# Reading the interface between a minibinder and elongation factor Tu

The target is bacterial elongation factor Tu, possibly a single domain of it: MSSDIININAKLTLYTKENGGRETGIGTGYRPNHVMEYLPNSTDFPTTYIGQIDFEKDRIYPGETENVKIMFLRHQNIEELLKKGRIWWIHEGTRKIGEAEVLEILSE

The starting design is a 78-residue minibinder: MERLTKEQMEEIAKNDPDLAKRFEELSELAIIKFDVKRDKNGKIVEISTYVAAKTEADQDAGGDFAFDFFMLIISLIN

This is the structural model for those sequences.
């Protein structure tokens, strides 16, 4: 399990509905599309990764920023992209609904 | 990256029929894509997932499915 898993602490910001975000909040265990970079000069959608977002609050609502834990699967080949301070985007399909920043890479 | 083949999907369905049923149900409500990258020996080294649905509830269900399915793919074909 842990050899297949990369855990990080991250700062998650969900955009407001007015800024393109979700209408409803998310619950712990949320598994959105994670986009690390966009393809300039291309109409193709970028590579997306799956990662589970966990937190202690009941829900995180559009417009809120919270510290969360995110679990990624190693077989996605994402390890080299995760370093303290890295910012990436949270999508549901082509819809960008938030952003995240790596705060800490957890050992296990 | 390449998509999973029909034969790979059928093999997965034999190993977890409930997961295959969930895929069929969700694929009417969401676009769910799995793209794989293989090394020179044919071993899967990267899986990219993409889930797009019209409702937030279907999007959430799609994400849950994609995670479960990713774990099965890794266990069966790598």

The binder meets the target with its second strand and third helix. The strand makes backbone hydrogen bonds to target Asn33, Thr48, His75 and Gly93. The helix covers a hydrophobic patch formed by target Ile50, Met71 and Leu73, and presents acidic side chains to target Arg22 and Arg31.

All structures and effects on binding here are computed, and only experiments could confirm them. Each mutant is built on the running best, initially the starting design, and compared with it.

## D64E + M71V

Binder Asp64 forms a salt bridge with target Arg31, while binder Met71 rests on target Leu73. What happens when the acid is lengthened and the methionine shortened?

The calculation strongly disfavors the pair and cannot place the mutant reliably. The salt bridge may depend on side-chain length, or valine may fall short of the leucine.

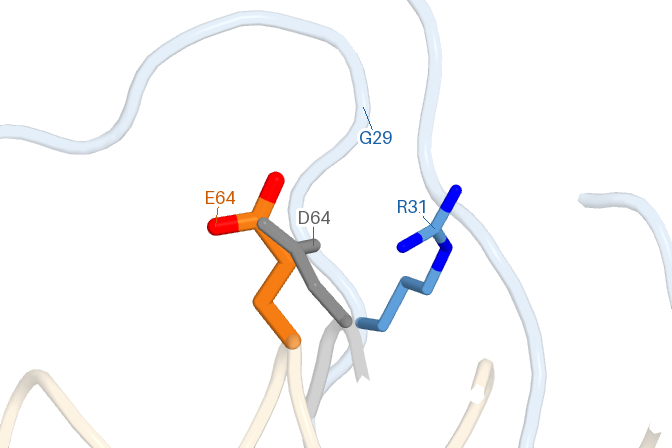
D64E near target Gly29 and Arg31, with the old side chain gray, the new one orange and target residues blue. In every panel, a dashed line is a polar contact in that particular model; the description keeps to bonds found in a majority of the models.

## A66L

Ala66, on the binder's helix, only grazes target Ile50. How does a larger hydrophobic side chain fare here?

Leucine is expected to hurt badly, and no dependable complex emerges. A light contact need not mean spare room, so crowding is a possible cause.

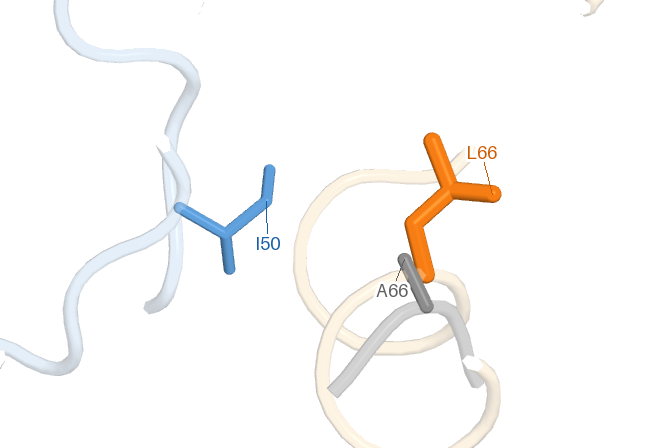
A66L beside target Ile50.

## V51Q + G63I

The backbone of binder Val51 hydrogen-bonds to target Asn33 and Gly93, and binder Gly63 brushes target Arg31 and Ile50. What follows from enlarging both?

This mutant is heavily disfavored, and its placement is uncertain. Losing valine's preference for strands could loosen the backbone pairing, or isoleucine could push the helix off the target.

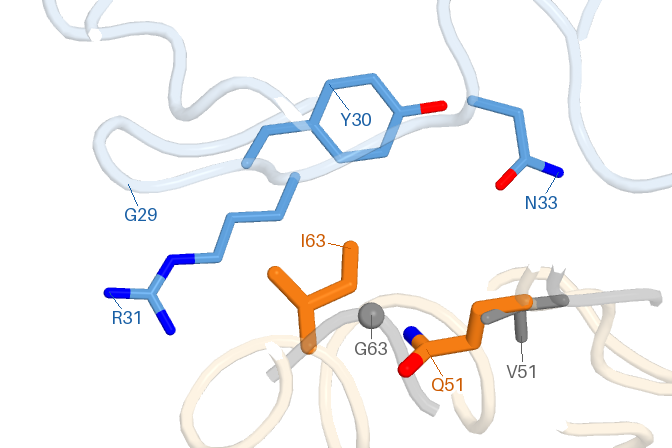
V51Q + G63I with target Gly29, Tyr30, Arg31 and Asn33.

## T49S + E56K + F67Q

Binder Thr49 bonds through its backbone to target Thr48. On the helix, Glu56 pairs with target Arg22 and hydrogen-bonds to target Glu23 and Thr24, while Phe67 covers the hydrophobic patch and target Arg31. How do serine, lysine and glutamine compare?

Together they are expected to hurt greatly, leaving no trustworthy binding mode. Placing a positive charge beside an arginine and a polar group on the patch could each contribute.

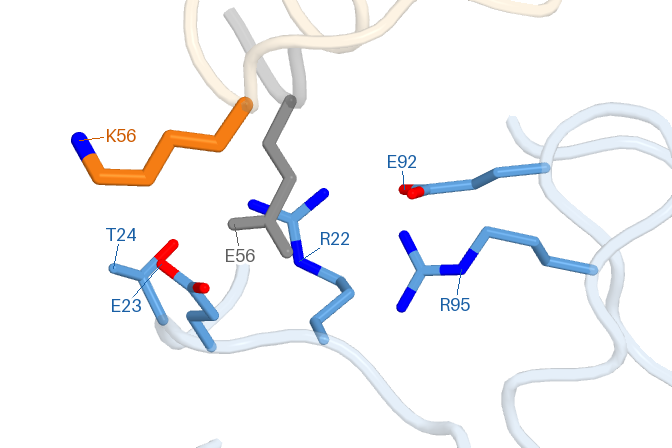
E56K among target Arg22, Glu23, Thr24, Glu92 and Arg95.

## E46F + E56K + D68G

Binder Glu46 lies against target Gln76 and Asn77, binder Glu56 pairs with target Arg22, and binder Asp68 skims target Arg31. What does replacing all three acids do?

The calculation disfavors it sharply and settles on no clear complex. The binder probably loses its charge match with the arginines, and glycine may also weaken its helix.

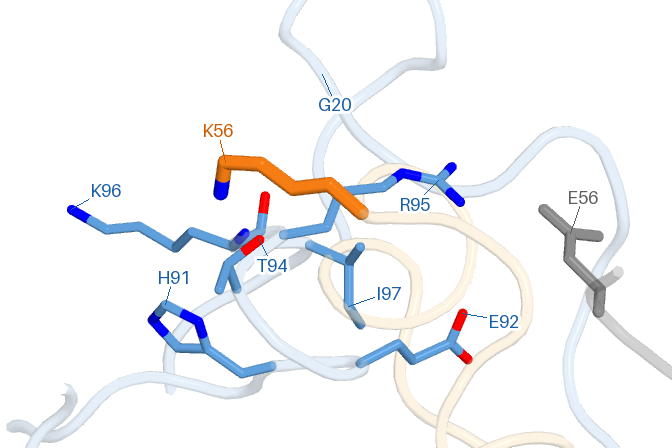
E56K, overlaid on the earlier design's pose, with target His91, Glu92, Thr94 and Arg95.

## E46T + D64Y + M71W

Binder Glu46 meets target Gln76 and Asn77, while binder Asp64 and Met71 meet target Arg31 and Leu73, respectively. How does the site take a threonine on the strand and two aromatic rings on the helix?

The combination is expected to hurt severely, and its contacts cannot be read reliably. The lost salt bridge and the added bulk are both plausible causes.

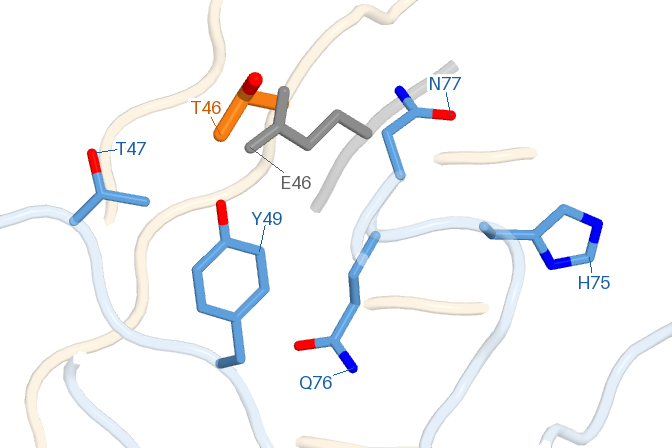
E46T near target Thr47, Tyr49, His75, Gln76 and Asn77.

## Y50F + F67D

Binder Tyr50 leans on target Phe45 and Gly93, and binder Phe67 sits on the hydrophobic patch. What if the first loses its hydroxyl and the second becomes an acid?

The pair is strongly disfavored, with no convincing docked arrangement. Burying a charge is costly, which makes aspartate the likelier cause, though this mutant cannot separate the two.

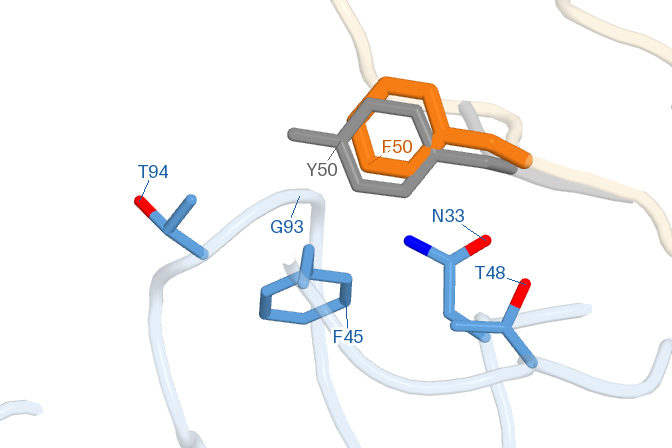
Y50F, overlaid on the earlier design's pose, with target Phe45, Gly93 and Thr94.

## G63Q + A66I + F67E

Binder Gly63 and Ala66 lie at the fringe of target Ile50, with Gly63 also near target Arg31. Binder Phe67 contacts both, along with target Met71 and Leu73. What comes of remodelling this helix face?

It is expected to hurt. Binder Gln63 hydrogen-bonds to the backbone of target Arg31, binder Glu67 forms a salt bridge with that arginine, and binder Ile66 and Phe70 press on target Ile50. However, position 67 loses target Met71 and Leu73, and binder Thr49 loses a backbone bond. The new contacts apparently do not make up for the missing ring.

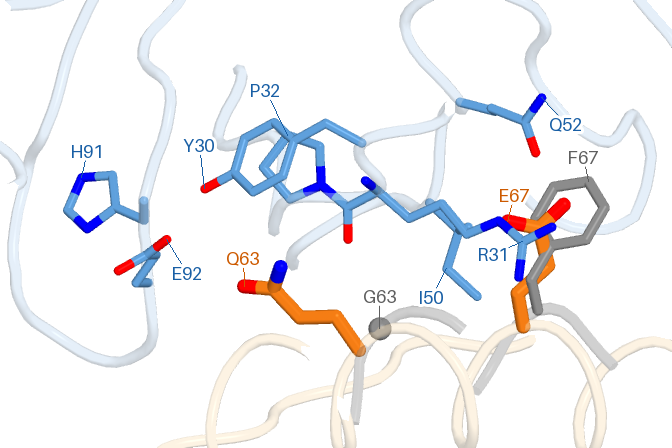
G63Q + F67E with target Tyr30, Arg31, Ile50 and Gln52.

## A66M

Binder Ala66 has only a glancing contact with target Ile50. What does flexible, unbranched methionine do in its place?

The calculation strongly disfavors it and finds no reliable fit. Since leucine behaves alike, a small residue seems preferable here, at least while binder Phe67 is its neighbor.

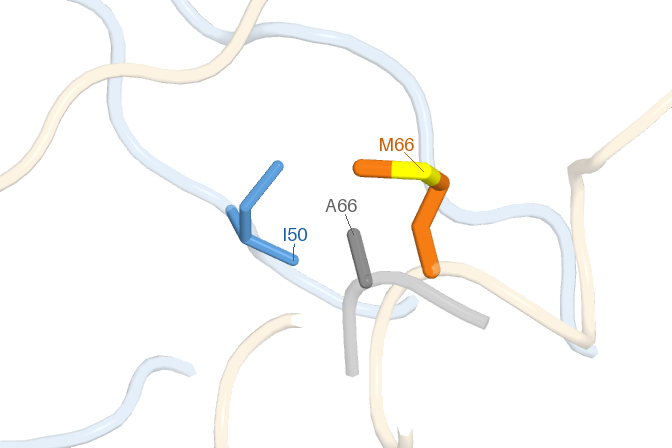
A66M beside target Ile50.

## F67A

Binder Phe67 spans target Arg31, Ile50, Met71 and Leu73. What happens when it shrinks to a helix-friendly alanine?

This substitution alone is expected to hurt greatly, and the binder's position becomes uncertain. No charge or polar group is introduced, so the ring's coverage of the patch appears to matter in itself.

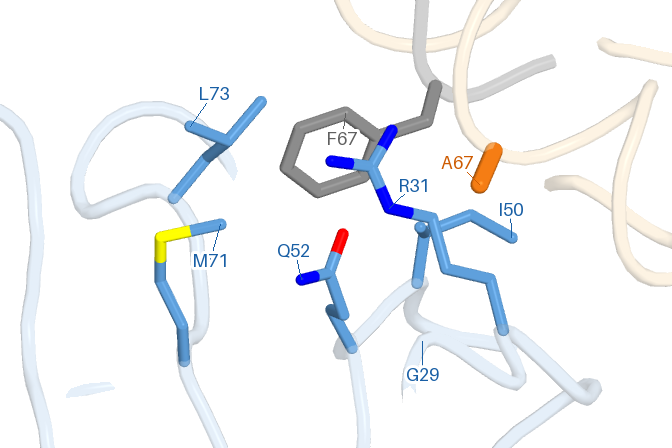
F67A facing target Arg31, Ile50, Met71 and Leu73.

## A52H

Ala52, on the binder's strand, just reaches target Gly93. How does histidine fare there?

The calculation strongly favors it, and this mutant becomes the running best. Binder His52 lies against target Gly93 and hydrogen-bonds to the backbone of target Thr94. Elsewhere, binder Phe70 gains target Ile50, while binder Thr49 loses a backbone bond to target Thr48. A flat, polar ring plausibly suits a loop whose glycine leaves the backbone accessible.

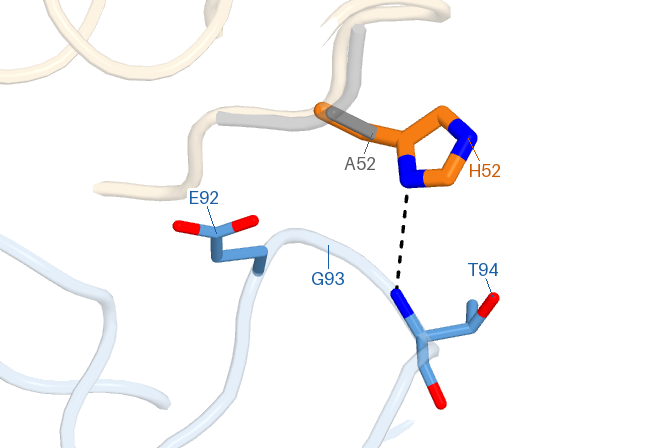
A52H beside target Glu92, Gly93 and Thr94.

## Y50F + Q59N

Binder Tyr50 contacts target Phe45 and Gly93, and binder Gln59 contacts target Glu92. What is the effect of trimming each a little?

The pair is expected to help and joins A52H in the running best. Binder Phe50 keeps the tyrosine's partners and adds target Thr94, binder Asn59 stays against target Glu92, and binder Ile74 now reaches target Asp4. The ring may settle better without its hydroxyl, although either substitution could be responsible. The result also points to F67D as the trouble in Y50F + F67D.

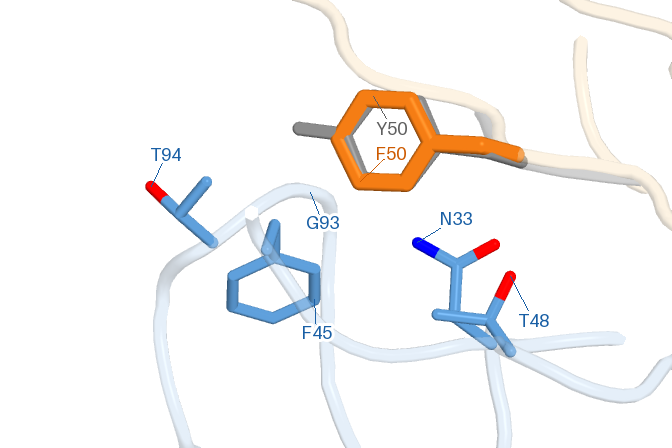
Y50F with target Asn33, Phe45, Thr48, Gly93 and Thr94.

## I47S + H52L + N78H

Binder Ile47 shares a backbone hydrogen bond with target His75, binder His52 rests on target Gly93, and the binder's terminal Asn78 grazes target Asp4. What do serine, leucine and histidine bring?

They are heavily disfavored as a set. Binder Ser47 loses the backbone bond, Leu52 still meets target Gly93, and His78 finds no lasting partner. Binder Thr49 regains its backbone bond, but contacts with target Asp4, Gly51 and Gln76 drop away. Serine may hold the strand less firmly than isoleucine, though its effect is not isolated.

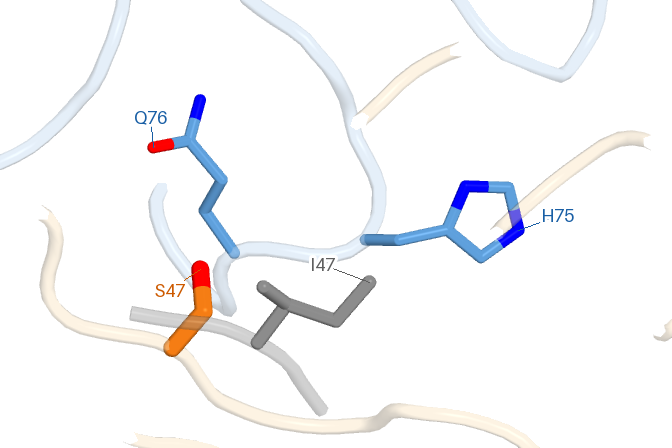
I47S near target His75 and Gln76.

## D18E + K54G + I74L

Binder Asp18, in the second helix, and Lys54, in a loop, have no persistent target contact. Binder Ile74 touches target Asp4 and His75. What does changing all three do?

The calculation is essentially indifferent, so the running best stands. Leucine keeps both partners, and binder Thr49 slips off target Ile50. That seems consistent with one conservative swap and two outside the interface.

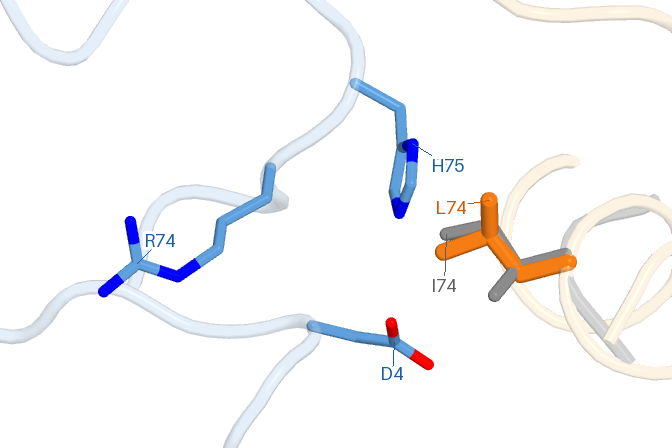
I74L with target Asp4, Arg74 and His75.

## D18E + D60E + I74L

Binder Asp60 forms a salt bridge with target Arg22, close to the like charge of target Glu92. What if it is lengthened, alongside the same substitutions at the binder's noncontacting Asp18 and at its Ile74, next to target Asp4 and His75?

This mutant is favored by the calculation, and all three substitutions enter the running best. Binder Glu60 keeps the salt bridge and reaches target Tyr30, although it and binder Glu56 both lie near target Glu92. Binder Leu74 retains the old contacts. Comparison with the previous mutant suggests that glutamate's extra reach is responsible, though the two also differ at position 54.

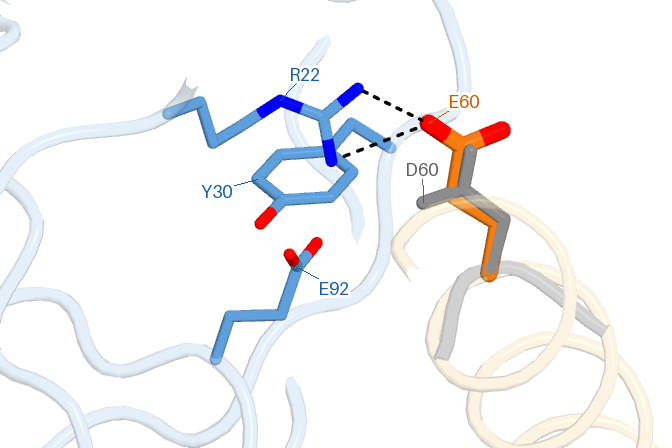
D60E among target Arg22, Tyr30 and Glu92.

## E60Y + A66F

Binder Glu60 engages target Arg22 and Tyr30, while binder Ala66 skirts target Ile50. How do aromatic rings compare at these positions?

They are expected to hurt a great deal, and no credible complex is predicted. Tyrosine cannot keep the salt bridge, and phenylalanine probably crowds position 66.

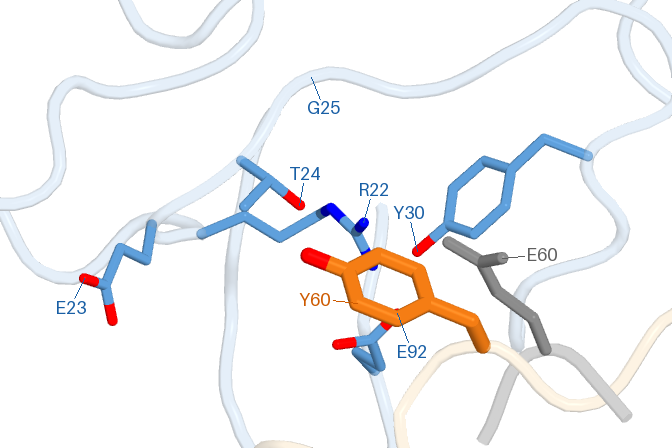
E60Y, overlaid on the earlier design's pose, with target Arg22, Tyr30 and Glu92.

## H52A + N59Q

Binder His52 lies on target Gly93, and binder Asn59 on target Glu92. What happens when both return to their starting identities?

Little change is expected, and the running best is kept. Alanine hardly reaches target Gly93 and glutamine still meets target Glu92, while binder Glu46, Ser48 and Thr49 recover contacts with target Gln76, Thr48 and Ile50, respectively. These gains may compensate, but the contacts do not fully explain the contrast with A52H. Histidine's value may depend on the surrounding sequence.

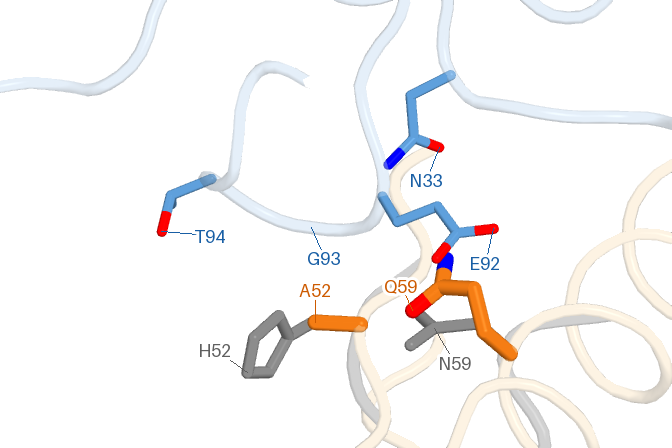
H52A + N59Q with target Asn33, Glu92, Gly93 and Thr94.

## What this target wants

The overall best design carries D18E + Y50F + A52H + Q59N + D60E + I74L. The calculation strongly favors it over the start and models its interface with confidence.

Its sequence is: MERLTKEQMEEIAKNDPELAKRFEELSELAIIKFDVKRDKNGKIVEISTFVHAKTEADNEAGGDFAFDFFMLILSLIN

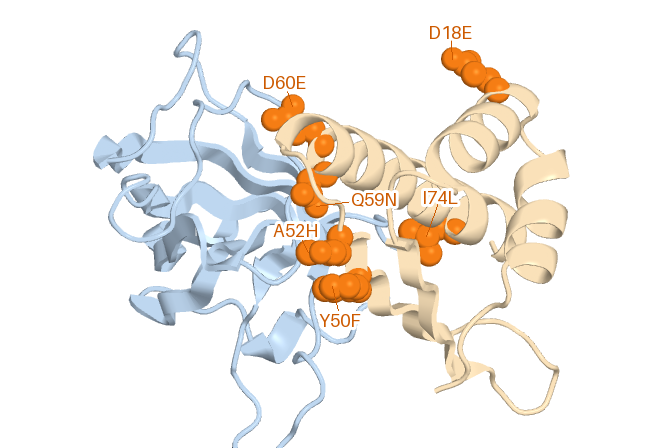
The whole final complex, with the target pale blue, the binder pale orange and side chains that differ from the start as orange spheres.

The predictions favor a binder strand whose backbone, at Ile47, Thr49 and Val51, hydrogen-bonds to target His75, Thr48 and Asn33. Branched, strand-forming residues seem the safest choice there. An aromatic ring at binder position 50 suits target Phe45, and histidine at 52 can help against target Gly93, depending on context.

On the binder's helix, they favor phenylalanine at 67 over the hydrophobic patch, with nonpolar Phe70, Met71 and Leu74 extending the contact. Acids at binder positions 56 and 60 pair with target Arg22, with glutamate apparently preferred at 60, and those at 64 and 68 pair with target Arg31.

The clearest things to avoid in the binder, according to the predictions, are removing the ring at 67 and enlarging Ala66. Replacing the arginine-facing acids with neutral or positive residues also looks unfavorable, although that evidence comes only from mutants with several substitutions.